User: What surface of the target, a bacterial PKD domain-containing protein, does this 91-residue minibinder cover?

Target: MPGKVEILAIPRKGMGPMDVQFEAIVTELQGTIRFRWHFGDGEESCDKVPPPHLYQAGQYSVVLEAVDVSGRRYTASIGIDAASPG

Starting binder: SLPLNFYSVQINMPVEIGEKLKKFLEKKFKGVKVEMHAKPFQGQVAVLHSVLGRISFKDLEKAVRDFIKKELPNEDVDEALQDLSGDDEND

The two are predicted to dock like this:
């Protein structure tokens, strides 16, 4: 199995302002893994499970980076859609 | 000859239905590996399936949508299917 990272996001879409919980899902990676989240609004985190993230209305591209003990890099991305009130 | 593709599937569903999805995909697609990840959130549980197999995006999407129609017949399929992405997404 190749190593992979995935993003679990709850919710992915809704009405802004919107709290989104993220978790890094790791498959077949060995050793200590270092994480970096780019939340698409200029904020970042190094946690595997960041604190809930508050998004204002808008559309955001979230990027998760992971680096294993060998220096191999893995990435995942997901869109967040915080709709504007009508 | 399809390459070995990796997909991520998120469906708004109870964990029990998520376990059925794993078994359904493993039965439908020869040699597929499915891992289910269930994570608690504010009194709910979020479910993600990691899918690895020689499966096209179109075939996986059809199977997932058919599963949702069968097991969650009272749900809008597009609302229940939160995310389906992977290596062959745009084929």
């Amino acid at each position: 199995m190749p190593g992979k990272v995935e993003i679990l996001a709850i919710p992915r879409k809704g009405m802004g302002p919107m709290d989104v919980q993220f978790e890094a899902i790791v498959t077949e990676l060995q050793g200590t893994i270092r994480f970096r989240w780019h939340f698409g609004d200029g904020e970042e985190s190094c946690d595997k499970v960041p604190p809930p993230h508050l998004y204002q209305a808008g559309q955001y591209s979230v990027v998760l980076e992971a680096v294993d003990v060998s220096g191999r890099r893995y990435t995942a991305s997901i869109g967040i859609d915080a709709a504007s009130p009508g | 000859s399809l390459p070995l593709n990796f997909y991520s599937v998120q469906i708004n569903m109870p964990v029990e239905i998520g376990e059925k999805l794993k078994k359904f995909l493993e039965k439908k697609f020869k040699g597929v590996k499915v891992e289910m990840h269930a994570k608690p959130f504010q009194g709910q549980v979020a479910v993600l399936h990691s899918v690895l197999g020689r499966i096209s995006f179109k075939d996986l999407e059809k199977a997932v949508r058919d599963f949702i129609k069968k097991e969650l017949p009272n749900e809008d399929v597009d609302e229940a299917l939160q995310d389906l992405s992977g290596d062959d997404e745009n084929d």

Advisor: It lies across a face of strands, covering the target's nonpolar Leu8, Ile10 and Ile25 and charged Lys4, Glu6 and Glu23, and reaching loop residues Met1, Pro2 and Arg12. All structures here, and all verdicts on binding, are computed rather than measured. Each mutant is compared with the baseline, the best design so far.

User: The binder's Glu35 sits near the target's Glu28, and its Ala46 rests on the target's Leu8 and Ile10. Tell me whether Glu35 to Arg with Ala46 to Glu affects binding.

Advisor: It seems to: predicted binding weakens sharply, and no reliable pose emerges. Arginine should relieve a charge repulsion, but glutamate brings a charge against nonpolar side chains. That may be the cost, though neither edit is isolated.

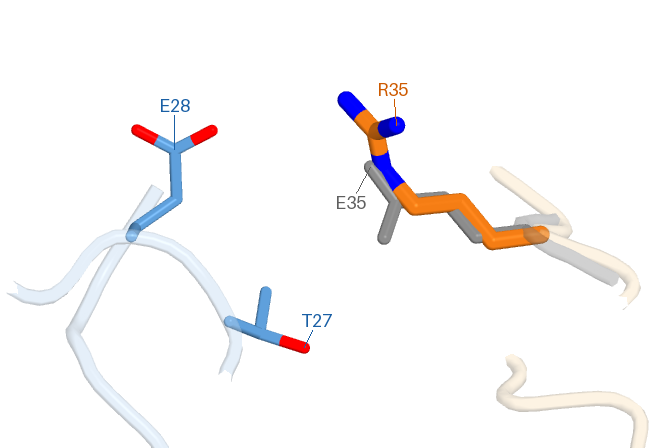
Glu35 to Arg near the target's Thr27 and Glu28, with the old side chain gray, the new one orange and target residues blue. These views use one predicted model apiece and draw its polar contacts as dashes; only those that persist from model to model count as bonds in the text.

User: Can a mutant with Gln10 to Leu, Ile55 to Val and Glu75 to Thr out-bind the baseline? Gln10, in the first strand, touches the target's Leu8; the two loop residues make no lasting contact.

Advisor: No, it is predicted to fall far short. The complex is too uncertain to show which edit is responsible.

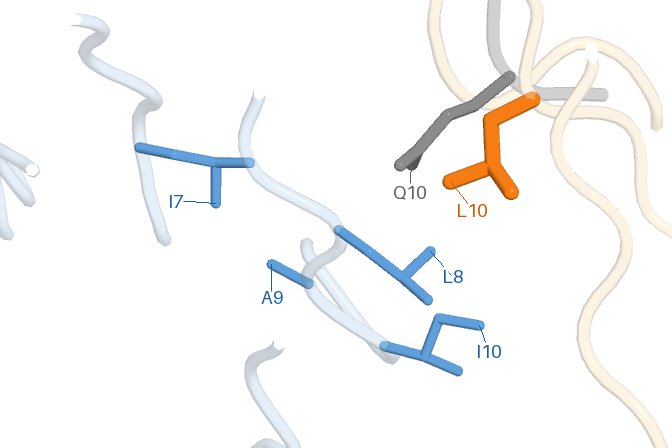
Gln10 to Leu beside the target's Ile7, Leu8, Ala9 and Ile10.

User: Is binding enhanced by Gln10 to Leu alone, at that same contact with the target's Leu8?

Advisor: No, it is greatly diminished in the prediction, again without a dependable pose. This edit is enough to undo the starting design, although leucine would seem a natural partner for Leu8. The contacts don't explain it.

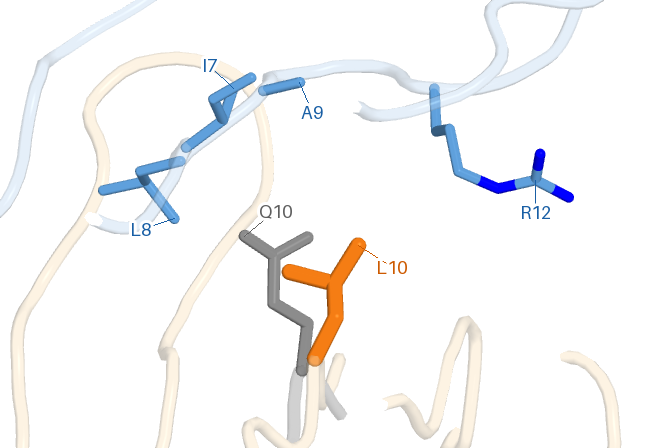
Gln10 to Leu with the target's Ile7, Leu8, Ala9 and Arg12.

User: Lys39, in the second strand, lies against the target's Leu8 and forms a salt bridge with its Glu23. Does Lys39 to Asp weaken or strengthen binding?

Advisor: It weakens predicted binding severely, leaving no convincing complex. Aspartate probably replaces attraction to Glu23 with repulsion, and it lacks the long carbon chain that lysine lays over Leu8.

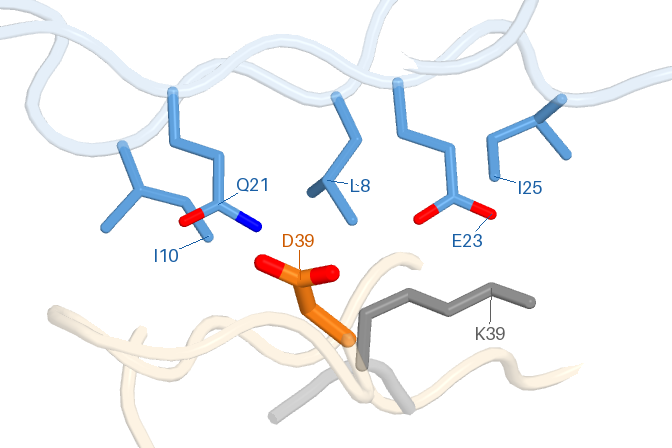
Lys39 to Asp facing the target's Leu8, Ile10, Gln21, Glu23 and Ile25.

User: Tell me whether Asn5 to Arg, Phe41 to Tyr and Gln82 to Glu together affect binding. Asn5 has no regular partner, Phe41 touches the target's Ile10 and Gln21, and Gln82 makes a backbone hydrogen bond with the target's Arg12.

Advisor: They don't appear to, so the baseline stays. Tyr41 keeps both contacts, reaches the target's Pro11 and hydrogen-bonds to the backbone of its Asp19. Arg5 finds no partner and Glu82 loses Arg12, which instead forms a salt bridge with the binder's Asp83. Gains and losses may cancel.

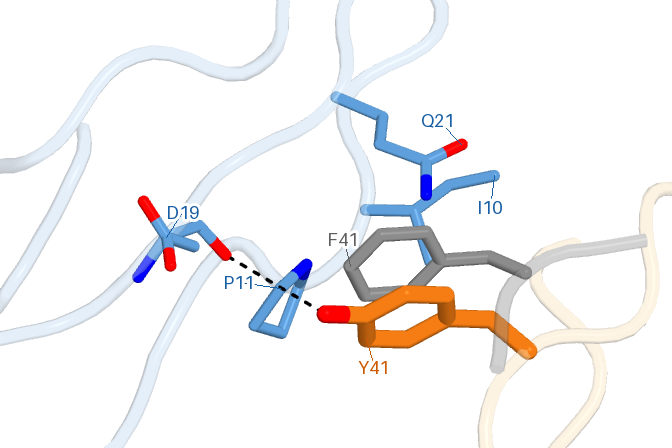
Phe41 to Tyr among the target's Ile10, Pro11, Asp19 and Gln21.

User: Can Ile11 to Thr, Ile55 to Val and Glu75 to Thr out-bind the baseline? None of these positions holds a steady contact with the target.

Advisor: Yes, by prediction they can, and this mutant becomes the baseline. The new residues also stay off the target, but the binder's Lys39 now reaches the target's Gln21, and Phe41 adds the target's Asp19 and Pro52. The binder's Glu35 no longer sits close to Glu28. The binder may settle differently, though no single edit can be credited.

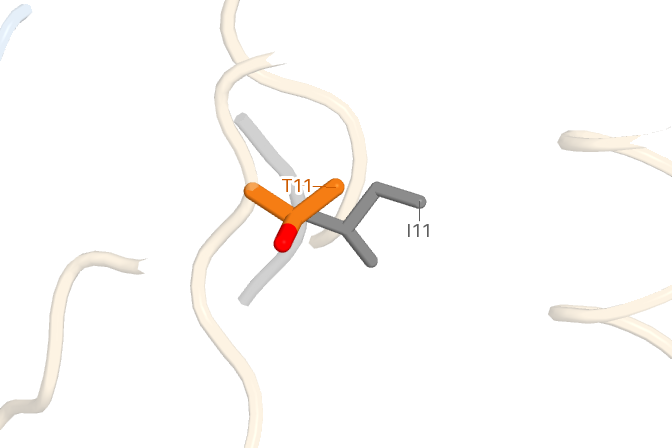
Ile11 to Thr, with no target residue near enough to draw.

User: Is binding enhanced by Asn5 to Arg alone, at a first-strand position without a target partner?

Advisor: No, predicted binding is essentially unaltered, and the edit is dropped. Arg5 gains no lasting contact. The binder's Phe6 slips off the target's Met1 and Pro2, and Leu52 off Pro2, at no apparent cost.

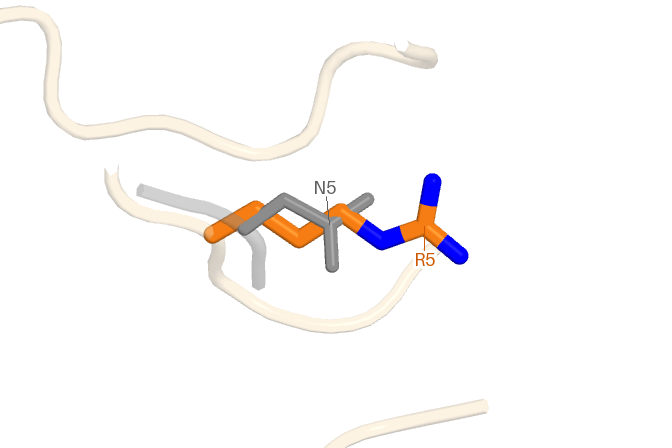
Asn5 to Arg, with no target residue within drawing range.

User: Do Phe6 to Met, Lys39 to Phe and Leu48 to Asn weaken or strengthen binding? On the target, Phe6 covers Met1, Pro2, Lys4 and Glu6; Lys39 touches Leu8 and Gln21 and pairs with Glu23; Leu48 meets Glu6, Leu8 and Ile25.

Advisor: They weaken predicted binding drastically, and the binder finds no clear placement. An aromatic ring, a salt bridge and a central nonpolar contact go at once, and any of these losses could matter.

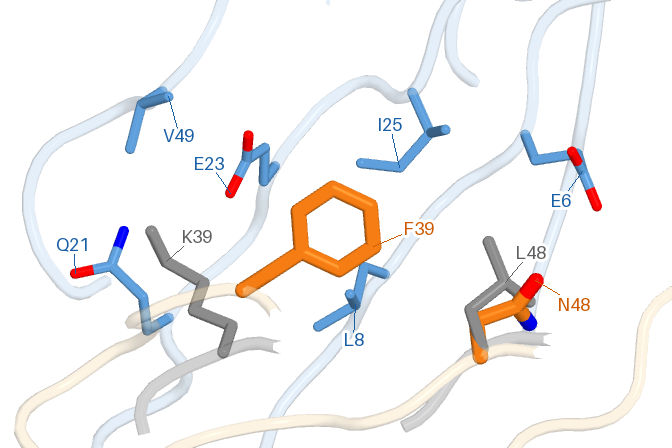
Lys39 to Phe and Leu48 to Asn opposite the target's Glu6, Leu8, Gln21, Glu23 and Ile25.

User: Leu52, in the third strand, leans on the target's Met1 and Pro2. Tell me whether Leu52 to Val affects binding.

Advisor: It seems to: computed binding drops steeply, with no trustworthy pose. Valine is nonpolar too, but shorter and branched next to the backbone, so it may not reach those residues.

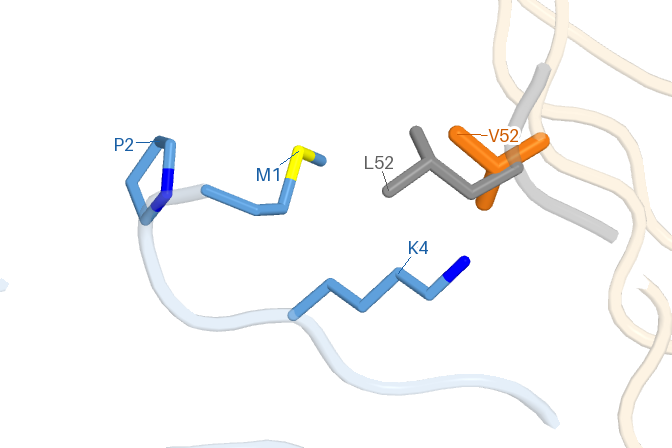
Leu52 to Val near the target's Met1, Pro2 and Lys4.

User: Can Phe41 to Tyr, Ser50 to Thr and Leu52 to Lys out-bind the baseline? Phe41 sits among the target's Ile10, Asp19, Val20, Gln21 and Pro52, Ser50 hydrogen-bonds to its Glu6, and Leu52 covers its Met1 and Pro2.

Advisor: No, the prediction falls well short and gives no settled complex. Tyr41 is tolerated in an earlier mutant, so suspicion leans toward a charged lysine at a nonpolar contact, or threonine's extra methyl crowding Glu6.

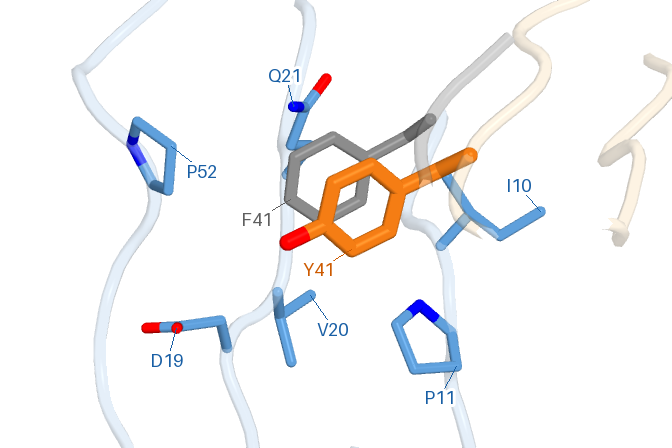
Phe41 to Tyr amid the target's Ile10, Pro11, Asp19, Val20, Gln21 and Pro52.

User: Is binding enhanced by Gln82 to Ser with Asp87 to Glu? Gln82, in the fourth strand, has its backbone hydrogen bond with the target's Arg12, and loop residue Asp87 only grazes the target's Lys4.

Advisor: Yes, predicted binding is enhanced, and both edits join the baseline. Ser82 keeps the backbone bond and adds another hydrogen bond to Arg12, while Glu87 forms a salt bridge with Lys4. Either polar pairing could supply the gain.

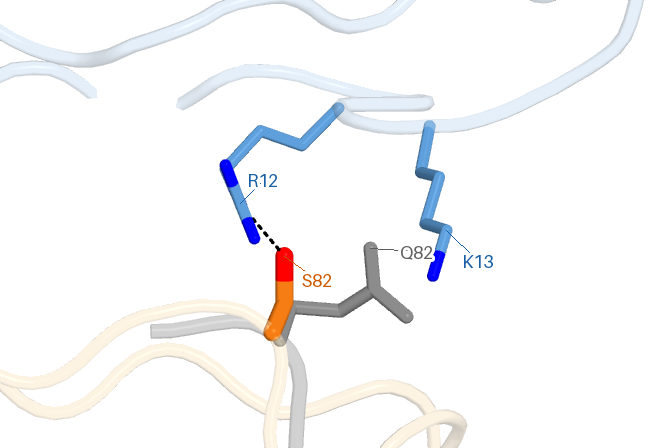
Gln82 to Ser beside the target's Arg12 and Lys13.

User: Pro40, in the second strand, has no consistent target contact. Does Pro40 to Glu weaken or strengthen binding?

Advisor: It strengthens predicted binding and is carried forward. Glu40 only brushes the target's Ile10, which explains little. Proline lacks a backbone hydrogen-bond donor, so replacing it may steady the strand carrying Lys39 and Phe41.

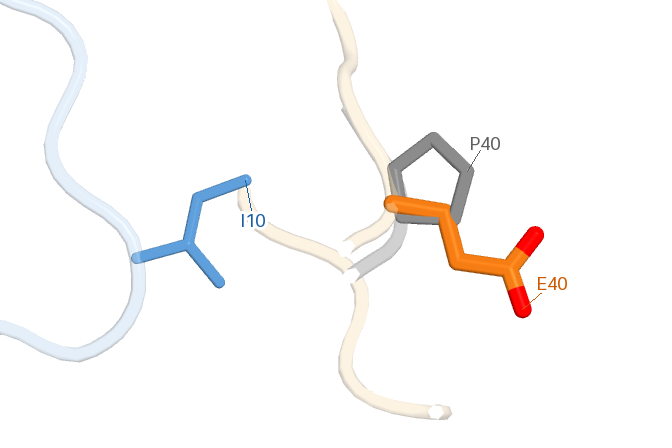
Pro40 to Glu near the target's Ile10.

User: Tell me whether Asn5 to Arg affects binding on this baseline, where Asn5 still has no partner.

Advisor: It doesn't appear to, and asparagine stays. Arg5 again remains clear of the target, which probably explains the indifference.

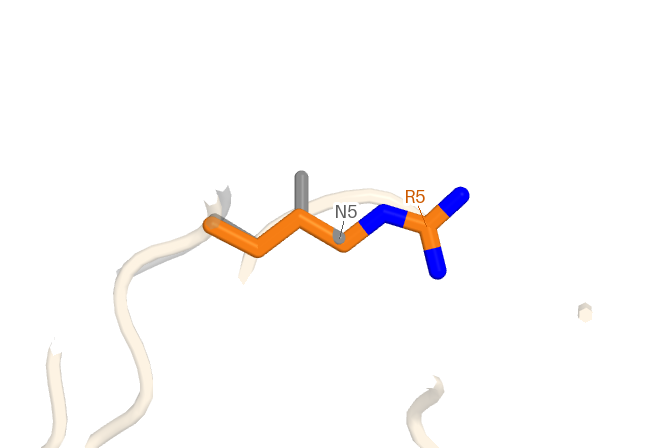
Asn5 to Arg, with no target residue close enough to show.

User: Gln10 now touches the target's Leu8 and hydrogen-bonds to the backbone of its Ala9. Can Gln10 to Leu out-bind this baseline?

Advisor: Yes, it is predicted to, and it is kept. Leu10 gives up the hydrogen bond but still lies against Leu8. The same edit is very damaging in the starting design, so its effect evidently depends on the rest of the binder. The intervening edits may secure a pose that accommodates leucine, but the contacts don't settle this.

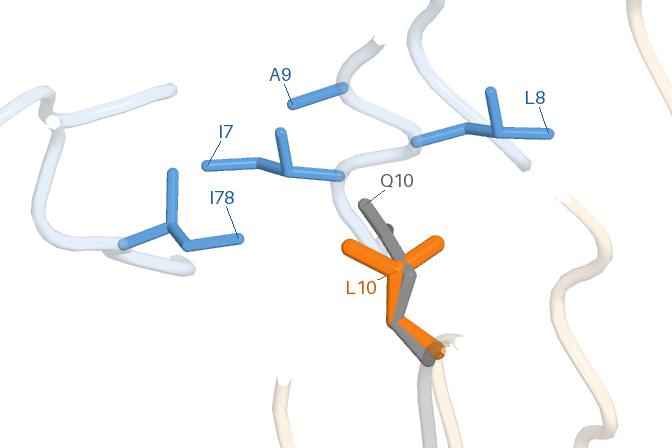
Gln10 to Leu with the target's Ile7, Leu8, Ala9 and Ile78.

User: Is binding enhanced by Phe41 to Leu with Ala46 to Asn? Both touch the target's Ile10, and Phe41 also spans its Asp19 to Gln21 and Pro52.

Advisor: No, predicted binding is heavily diminished, and the pose becomes unreliable. Leucine may cover less than the ring does, and asparagine puts a larger, polar group against Ile10. Their shares cannot be separated.

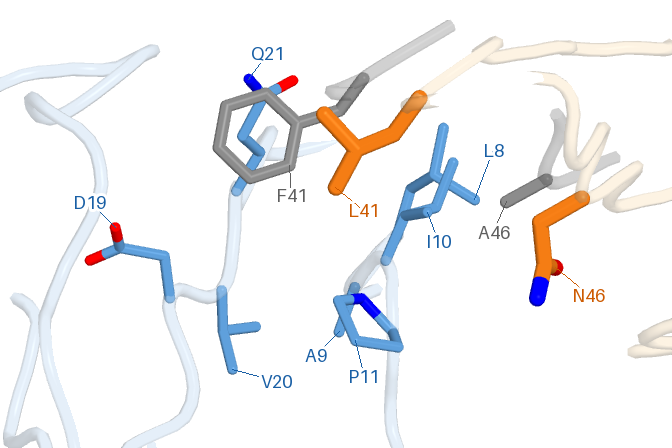
Phe41 to Leu and Ala46 to Asn near the target's Leu8, Ile10, Asp19, Val20 and Gln21.

User: Do Ala38 to Met and Leu48 to Asn weaken or strengthen binding? Ala38 skims the target's Leu8, while Leu48 presses on its Glu6, Leu8 and Ile25.

Advisor: They weaken it greatly in the model, with no credible pose. Both mutants containing Asn48 fare badly, suggesting that this site needs a nonpolar side chain, although that edit never appears alone.

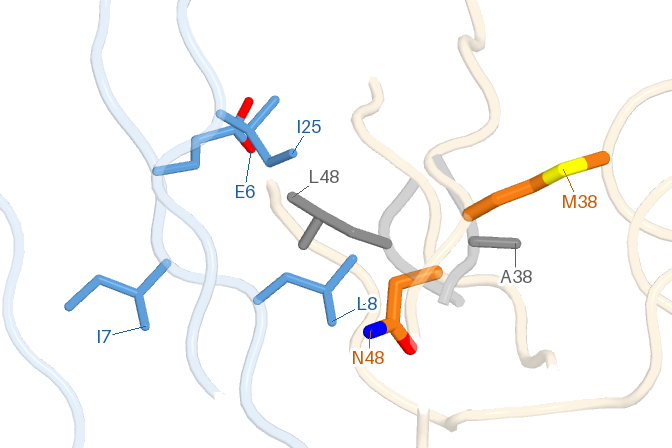
Leu48 to Asn and Ala38 to Met by the target's Glu6, Ile7, Leu8 and Ile25.

User: Tell me whether Phe41 to Gly, Gln42 to Asn and Asp83 to Trp affect binding. Phe41 covers the patch around the target's Ile10, Gln42 grazes its Asp19, and Asp83 lies against its Arg12 and Ile78.

Advisor: They seem to: predicted binding falls a long way, and no placement is convincing. Glycine removes the whole ring, while tryptophan adds bulk and removes a negative charge beside Arg12. Either could be responsible.

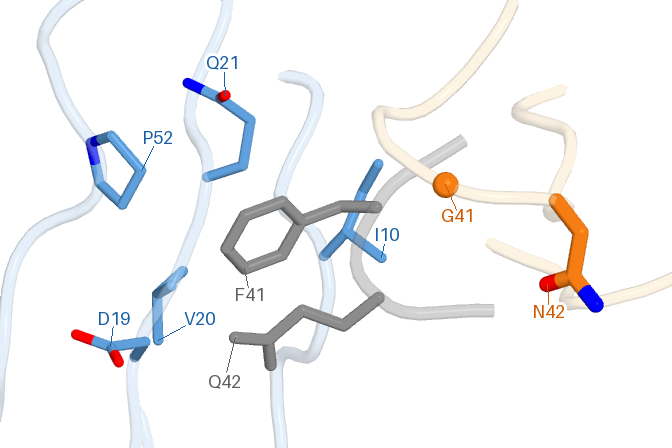
Phe41 to Gly and Gln42 to Asn opposite the target's Ile10, Asp19, Val20, Gln21 and Pro52.

User: Can Leu52 to Phe with Glu87 to Asp out-bind the baseline? Leu52 rests on the target's Met1 and Pro2, and Glu87 pairs with its Lys4.

Advisor: Yes, in the prediction it can, and both edits are kept. Phe52 touches the same two residues, and the restored Asp87 retains the salt bridge. A broader nonpolar surface may help, consistent with valine's poor showing, but that edit is not isolated.

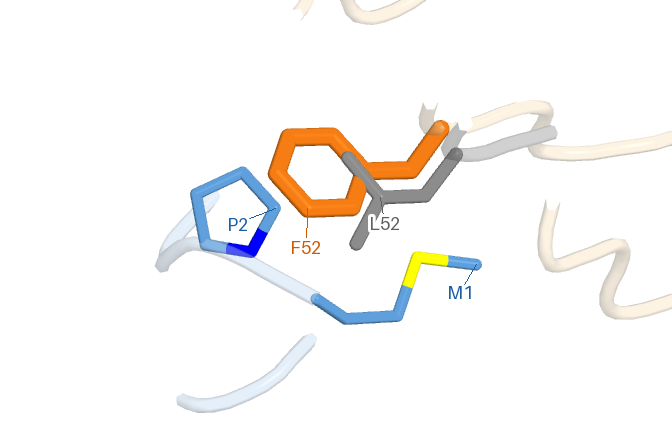
Leu52 to Phe against the target's Met1 and Pro2.

User: Which design is best overall?

Advisor: That last mutant, which has a confidently modelled interface and is predicted to bind far better than the start. It carries Gln10 to Leu, Ile11 to Thr, Pro40 to Glu, Leu52 to Phe, Ile55 to Val, Glu75 to Thr and Gln82 to Ser.

Final binder: SLPLNFYSVLTNMPVEIGEKLKKFLEKKFKGVKVEMHAKEFQGQVAVLHSVFGRVSFKDLEKAVRDFIKKELPNTDVDEALSDLSGDDEND

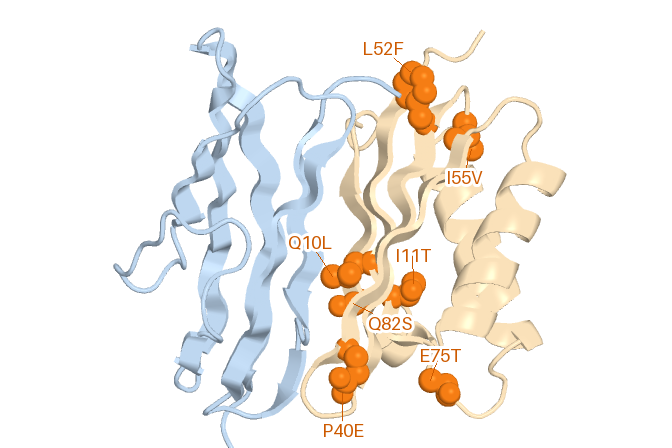
The final complex, with the target pale blue, the binder pale orange and side chains that differ from the start as orange spheres.

User: What does this target want from a binder?

Advisor: The predictions favor nonpolar cover for its exposed strands: an aromatic ring at binder position 41 and a small Ala46 over the target's Ile10, and Leu48 over its Leu8 and Ile25. Phe6 and a large nonpolar residue at 52 cover the target's Met1 and Pro2.

Around these, they favor matched polar partners: Lys39 for the target's Glu23, Ser8 and Ser50 for its Glu6, Ser82 and Asp83 by its Arg12, and an acidic residue at 87 for its Lys4. Glutamate is preferred to proline at binder position 40, and Leu10 helps only in the later background.

They argue against a negative charge at 39, a shorter side chain at 52 and, less certainly because those edits come in groups, polar residues at 46 or 48 and loss of the ring at 41.